The target is dTTP/UTP pyrophosphatase from Sulfobacillus.

Target sequence: MAKCIVLASGSPRRRELLGKMGLSFRVAPANIDESVRPNESPCELVRRLAVSKAVATGGHYSECLIIGSDTVVSYQGRIFGKPVSPDHAREMLSCLSGQRHQVFTAVALWDPGSGQGRVRVDCAEIEFVSFSKEEVEEYLCTDEPWDKAGAYAIQGYARRWAKHINGDVETIIGLPTRLVALLLSHWDKERQR

Starting minibinder sequence: MTDKEKRFAEGVSFLLYAEANGASPDDSFNSGELTEEELKAILEQAFKDDPDIEEEFKEFLKQ

In silico complex, binder last:
């Protein structure tokens, strides 16, 4: 309860969501290799990266509880990361137009002081309306696509493309706070034993 | 092992645990069940598998 909390993410979206929970926390982004491994599923990837981020940041905050997180977009088994070029962003958005896809977010809690950790993965499904190449070009003129999995931010202009969401919208944003609360509650209970 | 070396090894152990358990949606990890010998073996293997981890270890010990 009195333990310092550190968010191992530089994402303004994750910082905002965690702040809405009323928690006091510090932000200390992790710098890790986020490359996908051969044959790694989206669930395996986000789980590994969320834990890796928490562990990396925990090395500098040994008396704190560390929250790590990672988010990926998955379409027909393909993992969509951040765009590496405008053409890459066009390709990803073209695939998602008029289609259903999945967003996976993992949340890891790590206590370097006790050597205890937990990790959970949540999945949401989102269906996009069809949108034109002109709409994609207009979107790519904004600053929204370039640092986000799948080249879109559901809180911004791309919100208009969302036809149906099945699951937790906060998983699509990047930090399901219900999951964070669940993990924190189990954490406090286990520590008191 | 020093307490600091142990903390690093426990972090590596959590990462390896997460990788080994794949797509499980609800995992808990507690390194308190690992002996010092097991933690040393985990570190030694991790250094062999990824020399960058050994450099991270050295940097961590300097903090």
């Amino acid at each position: 309860m009195a333990k310092c909390i550190v968010l191992a993410s530089g994402s303004p979206r994750r910082r905002e969501l965690l702040g809405k929970m009323g928690l006091s926390f510090r932000v200390a982004p992790a710098n890790i290799d986020e490359s996908v491994r051969p044959n790694e599923s989206p669930c395996e990837l986000v789980r590994r990266l969320a834990v890796s981020k928490a562990v990396a940041t925990g090395g500098h905050y040994s008396e704190c509880l560390i929250i790590g997180s990672d988010t990926v977009v998955s379409y027909q088994g393909r993992i969509f990361g951040k765009p590496v070029s405008p053409d890459h962003a066009r390709e990803m958005l073209s695939c998602l137009s008029g289609q259903r896809h999945q967003v996976f977010t993992a949340v890891a809690l790590w206590d370097p002081g006790s050597g205890q950790g937990r990790v959970r993965v949540d999945c949401a499904e989102i269906e996009f309306v069809s949108f034109s190449k002109e709409e994609v070009e207009e979107y790519l003129c904004t600053d929204e696509p370039w640092d986000k999995a799948g080249a879109y931010a559901i809180q911004g202009y791309a919100r208009r493309w969302a036809k149906h969401i099945n699951g937790d919208v906060e998983t699509i944003i990047g930090l399901p706070t219900r999951l964070v609360a669940l993990l924190l509650s189990h954490w406090d209970k286990e520590r008191q034993r | 092992m020093t307490d600091k070396e142990k903390r690093f090894a426990e972090g590596v152990s959590f990462l390896l645990y997460a990788e080994a358990n794949g797509a499980s949606p609800d995992d808990s990890f507690n390194s308190g069940e690992l002996t010092e010998e097991e933690l040393k073996a985990i570190l030694e293997q991790a250094f062999k598998d990824d020399p960058d981890i050994e450099e991270e270890f050295k940097e961590f010990l300097k903090q």

All structures and binding effects here are computed predictions, not measurements.

The first variant changed binder phenylalanine 14 to isoleucine. From helix 1, the ring had nestled against the target's Val51, Val55, Trp110, Gly117 and Arg118. Compared with the starting template, the variant ranked far lower for predicted binding and was dropped. It could not be placed reliably, perhaps because a smaller, branched side chain cannot cover that broad patch.

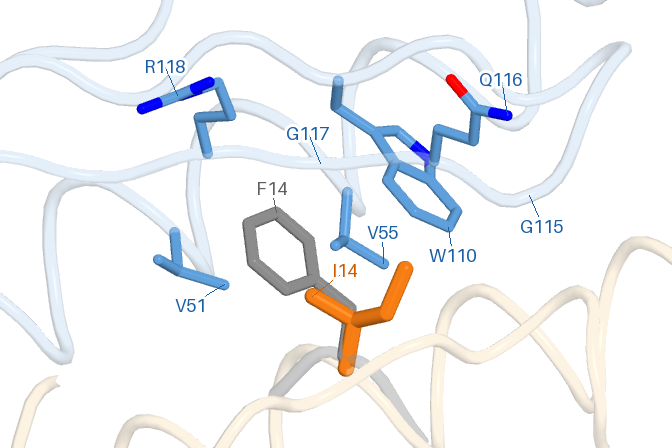
Phenylalanine 14 (gray) to isoleucine (orange), overlaid on the earlier pose, with target residues including Val51 and Trp110 in blue. Dashes in these pictures mark polar contacts in a single prediction; the text counts only contacts that most of the models share.

Serine 24 to isoleucine altered a binder loop residue whose backbone hydrogen-bonded to target Arg47. The edit seemed to hurt predicted binding. No dependable pose emerged, and a bulky, beta-branched residue may have suited this loop poorly.

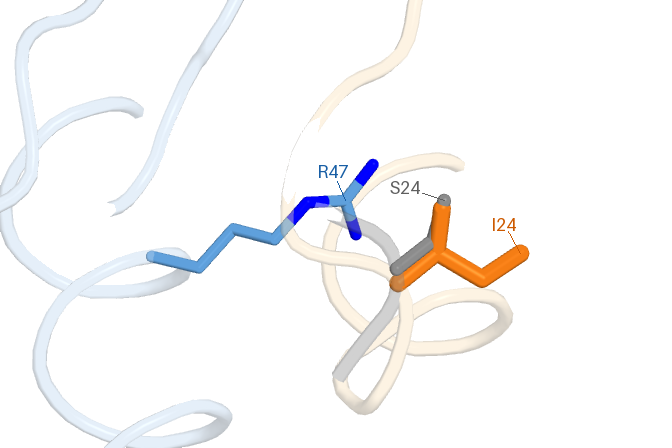
Serine 24 to isoleucine, beside target Arg47.

Arginine 7 to glutamine, in helix 1, replaced a side chain that hydrogen-bonded to the backbone of target Gly113. Predicted binding rose, and this variant became the template. Glutamine rested against target Pro112, while binder Phe14 lost its contact with target Val55. A shorter, neutral side chain may fit more easily beside this target loop.

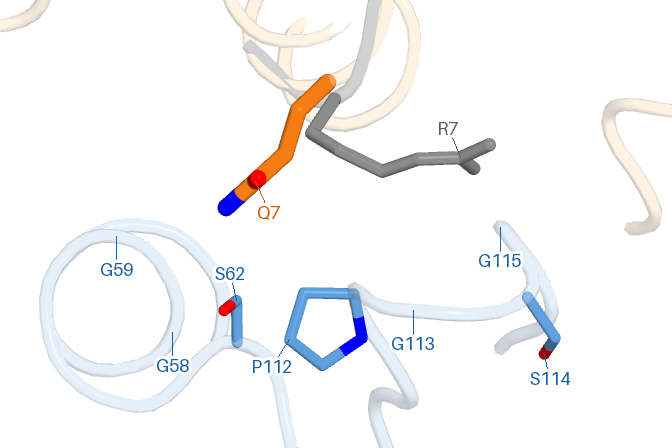
Arginine 7 to glutamine, near target Pro112 and Gly113.

Phenylalanine 29 to leucine changed a residue in the binder's strand that leaned on target Trp110 and paired backbones with target Gly117. Modelled affinity went down. The backbone bond survived, but the Trp110 contact disappeared, as did binder Ser31's packing on target Gly115. Leucine probably could not replace the ring against the tryptophan.

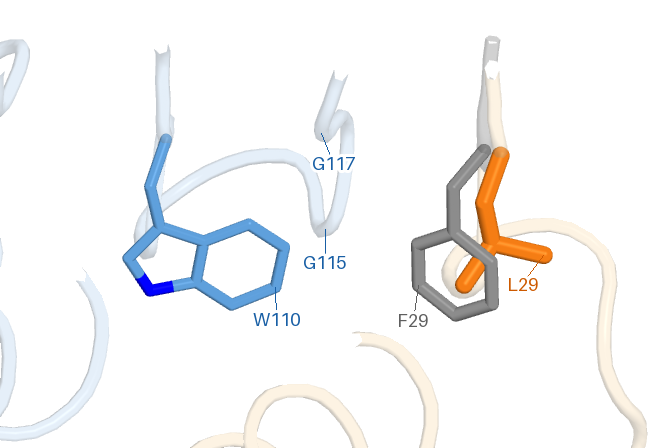
Phenylalanine 29 to leucine, with target Trp110, Gly115 and Gly117.

Alanine 18 to tyrosine came together with aspartate 27 to arginine. The alanine, in helix 1, had touched target Arg47 and Val51, while the strand aspartate lay against target Val119 and shared a backbone hydrogen bond with it. Predicted binding trailed that of the template. The binder shifted, with Tyr18 on target Arg118 and Val119 and Arg27 only grazing target Arg118. Binder Gln7 found new contacts, but binder Glu19 lost its salt bridge to target Arg37. Tyrosine's bulk or the positive charge among target arginines could each be responsible.

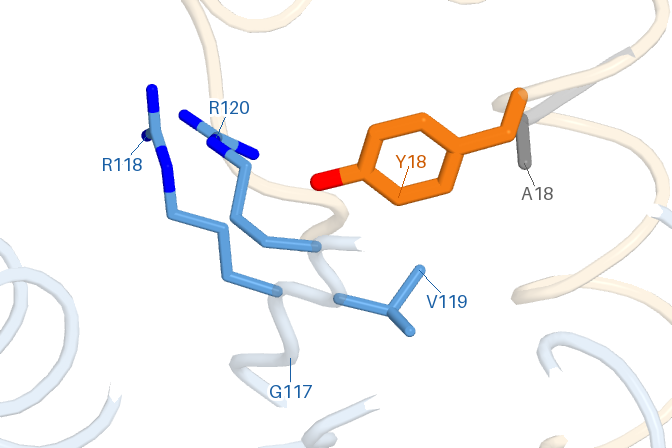
Alanine 18 to tyrosine, with the old binder overlaid on the new pose near target Arg118 and Val119.

Serine 24 to valine revisited the loop serine, which had no consistent target contact in this template. The variant ranked lower for predicted binding. Valine just brushed target Arg47, so contacts explain little. Taken with isoleucine, it suggests that this loop dislikes hydrophobic, beta-branched residues.

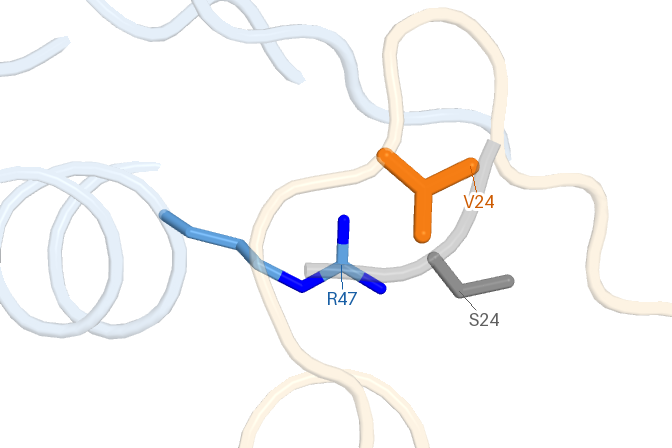
Serine 24 to valine, beside target Arg47.

Serine 31 to alanine trimmed a loop residue that sat against target Gly115 and hydrogen-bonded to it through both backbone and hydroxyl. This seemed to help predicted binding, and the edit joined the template. Alanine kept the backbone bond and the packing. The hydroxyl's bond may not have repaid the cost of shedding water.

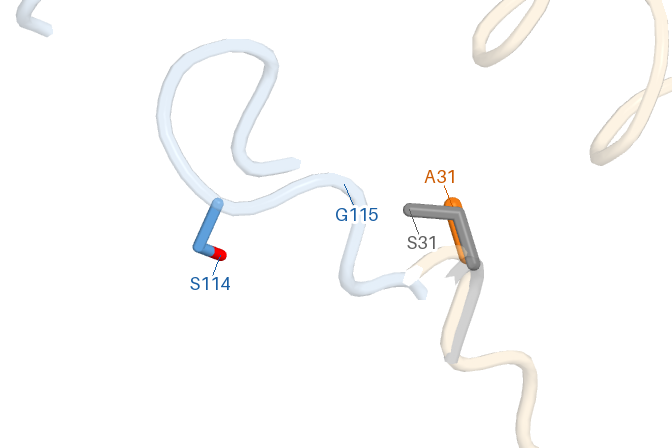
Serine 31 to alanine, with target Ser114 and Gly115.

Phenylalanine 60 to tyrosine added a hydroxyl to a helix 3 ring lying on target Gly59. Computed binding stayed about level, so the template kept phenylalanine. Tyrosine made the same contact, suggesting that either ring serves, although binder Gly22 lost its backbone bond to target Arg47.

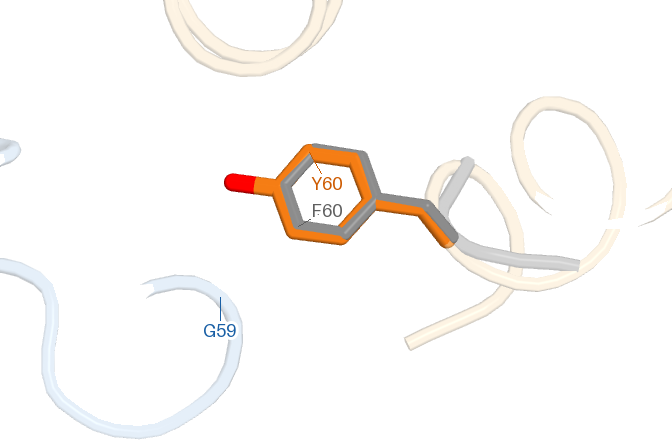
Phenylalanine 60 to tyrosine, against target Gly59.

Glycine 11 to valine put a side chain where helix 1 had only skimmed target Val55 and Trp110. Predicted affinity went down sharply. Valine pressed on target Ser52 and Val55, and the binder moved. Despite some new contacts, its Ala18 left target Val51 and its Glu19 lost target Arg37. Glycine probably allows a close approach that valine blocks.

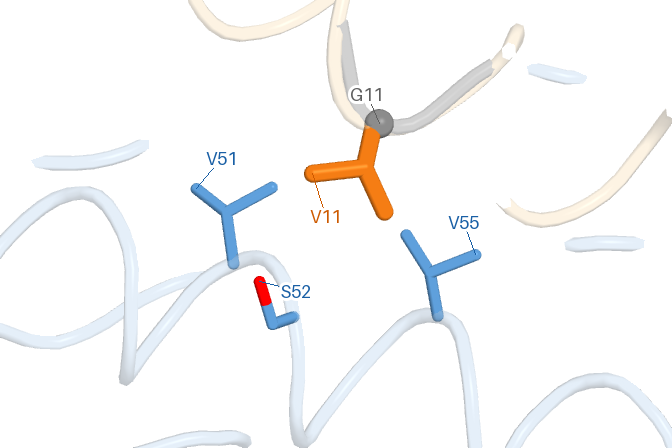
Glycine 11 to valine, with the old binder overlaid on the new pose near target Val51, Ser52 and Val55.

Alanine 31 to histidine enlarged the loop residue that was tucked against target Gly115 and bonded to its backbone. Predicted binding fell far behind the template's. Histidine made only glancing contact with target Gly115 and Gln116. Binder Glu10 picked up target Gly115, but the binder's strand lost its backbone bonds to target Gly117 and Val119 and its contact with Trp110. The larger residue likely pried the strand away.

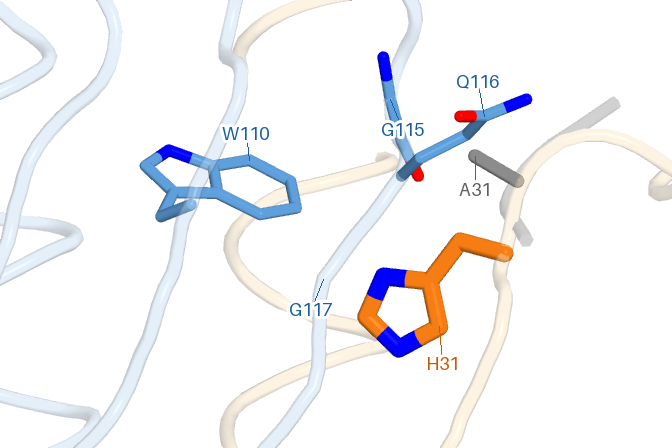
Alanine 31 to histidine, with target Trp110, Gly115, Gln116 and Gly117.

Glycine 22 to proline changed a loop residue whose backbone bonded to target Arg47. The variant ranked higher for predicted binding and became the template. Proline gave up that bond and settled against target Glu44. Its ring added contact surface and may also have stiffened the loop in a useful shape.

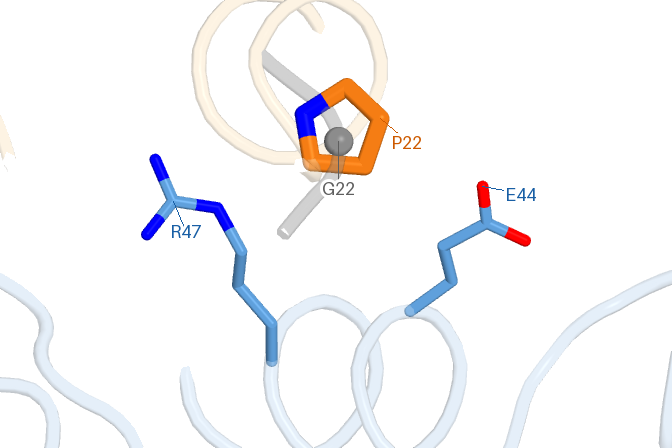
Glycine 22 to proline, with target Glu44 and Arg47.

Phenylalanine 29 to isoleucine again removed the ring on target Trp110, at the strand position paired with target Gly117. This appeared to weaken modelled binding. Isoleucine kept the backbone bond and packed on Gly117 but missed Trp110. Binder Gln7 also lost target Pro112, and binder Ser28 lost a hydrogen bond to target Arg118. As with leucine, the missing aromatic contact was a plausible cause.

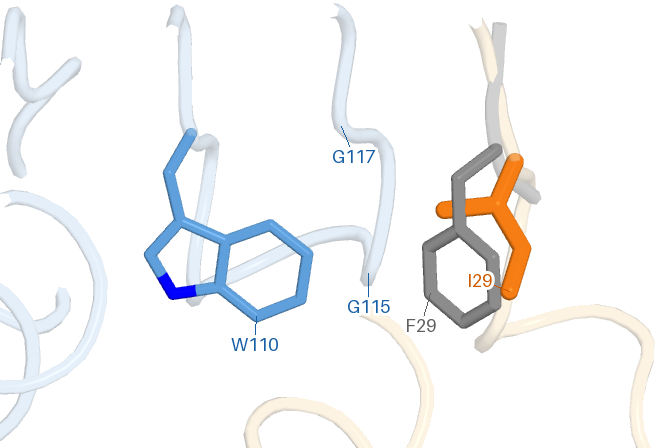
Phenylalanine 29 to isoleucine, with target Trp110 and Gly117.

Alanine 18 to valine was paired with aspartate 27 to threonine. The alanine had touched target Val51 and made a backbone bond to target Arg47. The aspartate had formed salt bridges with target Arg118 and Arg120 and paired backbones with target Val119. Predicted binding rose, and both edits entered the template. Both backbone bonds remained, valine reached target Arg47, Val51 and Val119, and threonine hydrogen-bonded to Arg47. Binder Ser24 and Pro25 gained backbone bonds to target Arg47 and Val121, respectively, while binder Ser28 lost its bond to target Arg118. Fuller packing and longer strand pairing may have outweighed the lost salt bridges, though neither edit can be credited alone.

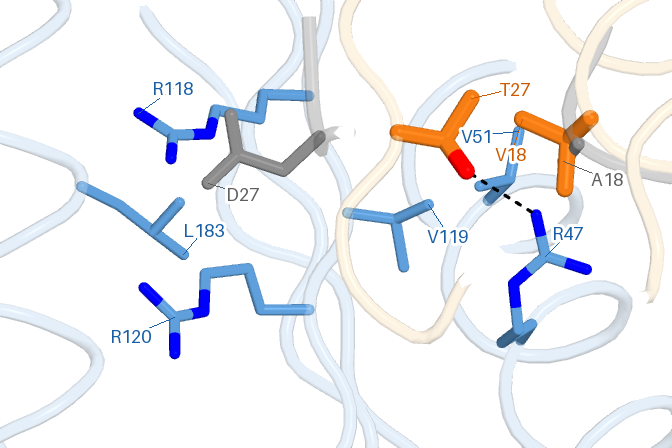
Alanine 18 to valine and aspartate 27 to threonine, among target Arg47, Val51, Arg118, Val119 and Arg120.

Phenylalanine 29 to isoleucine was then tried on this template, where the residue still contacted target Trp110 and Gly117. Expected affinity held roughly steady, and phenylalanine stayed. Isoleucine again traded Trp110 for packing on Gly117, and binder Ser28 gained contact with target Arg118. Perhaps the better-anchored strand now depended less on the ring.

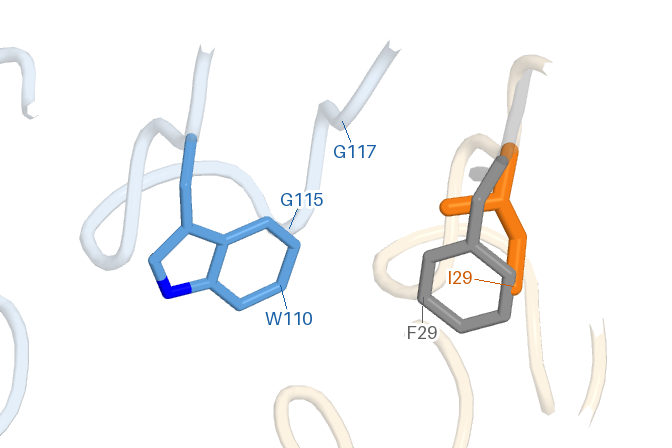
Phenylalanine 29 to isoleucine, near target Trp110, Gly115 and Gly117.

Another variant combined proline 25 to aspartate with phenylalanine 29 to isoleucine. The loop proline had paired backbones with target Val121, and the phenylalanine had its usual target partners, Trp110 and Gly117. Predicted binding resembled that of the template, and neither edit was kept. Isoleucine behaved as before, and aspartate preserved the Val121 bond, which presumably did not require proline's ring.

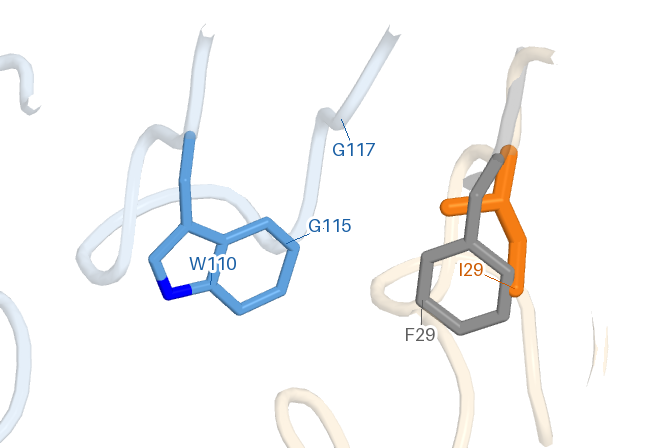
The phenylalanine 29 to isoleucine edit of this pair, with target Trp110 and Gly117.

Aspartate 26 to glutamine neutralized a strand residue that formed salt bridges with target Arg118 and Arg120. The variant ranked below the template for predicted binding. Glutamine touched and hydrogen-bonded to Arg120, and binder Ser28 bonded to Arg118, but neutral bonds probably could not replace the attraction between opposite charges.

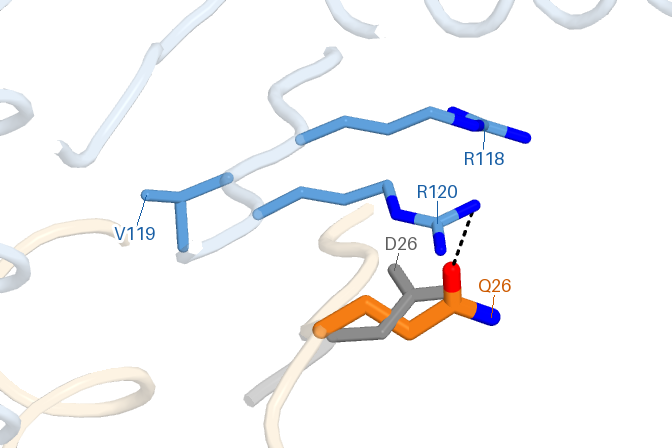
Aspartate 26 to glutamine, with target Arg118, Val119 and Arg120.

Aspartate 50 to glutamate lengthened a loop residue with no lasting target contact. The edit looked neutral for predicted binding and was not kept. Glutamate scarcely reached target Arg37, likely too loosely to matter.

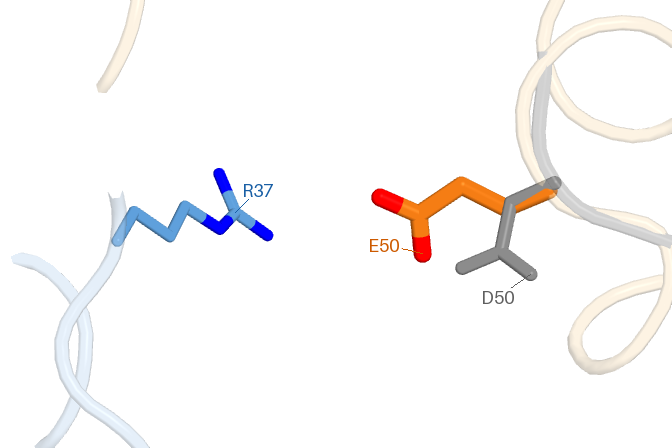
Aspartate 50 to glutamate, near target Arg37.

Serine 28 to glutamate was tested alongside aspartate 50 to glutamate. The strand serine had lightly touched target Gly117 and Arg118, and the aspartate had no regular partner. Predicted binding stayed about level, leaving the template unchanged. Binder Glu28 formed a salt bridge with target Arg118 but also sat near target Glu190, so attraction and repulsion may have cancelled. Binder Glu50 again only grazed target Arg37.

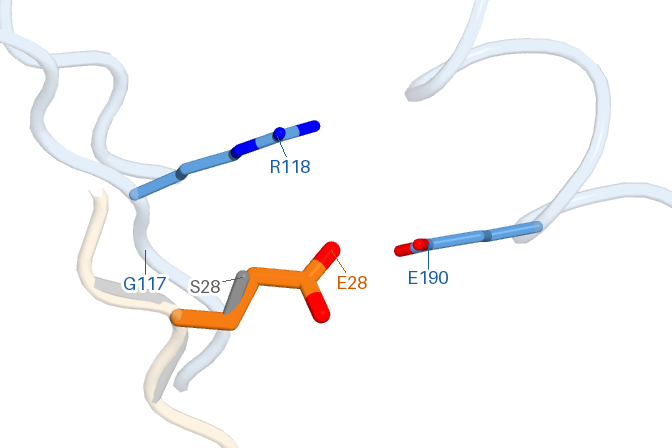
Serine 28 to glutamate, with target Gly117, Arg118 and Glu190.

The best design overall carried arginine 7 to glutamine, alanine 18 to valine, glycine 22 to proline, aspartate 27 to threonine and serine 31 to alanine. It ranked far above the start for predicted binding, with a confidently modelled interface.

Final sequence: MTDKEKQFAEGVSFLLYVEANPASPDTSFNAGELTEEELKAILEQAFKDDPDIEEEFKEFLKQ

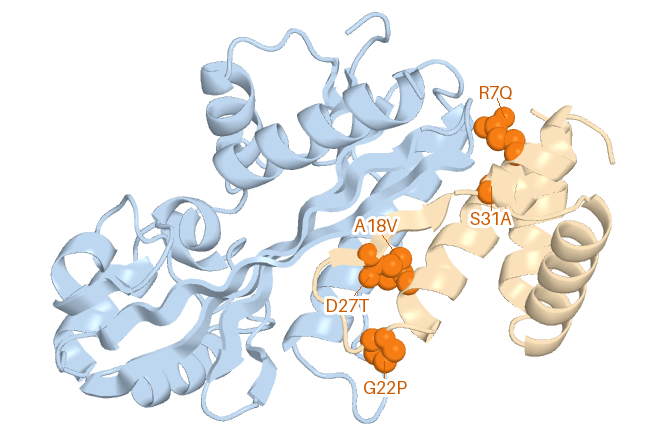
The final complex, with the target pale blue, the binder pale orange and the changed side chains as orange spheres.

For this target, the predictions favored a binder helix lying close over target Val51 and Trp110, and a binder strand and flanking loops pairing backbones with target Gly115 through Val121. On the binder helix, that meant glutamine at 7, glycine at 11, an aromatic ring at 14 and a compact hydrophobic residue at 18, with Leu15 packing alongside and Glu19 reaching target Arg37. Further along the binder, they favored proline at 22, a negative charge at 26 facing the target's arginines, threonine at 27 (tested only with valine at 18) and a small residue at 31. Phenylalanine was the safest choice at 29, although isoleucine was tolerated once Val18 and Thr27 were present, and either phenylalanine or tyrosine served at 60. The predictions argued against bulk at 11 or 31, hydrophobic beta-branched residues at 24, and tyrosine at 18 combined with arginine at 27.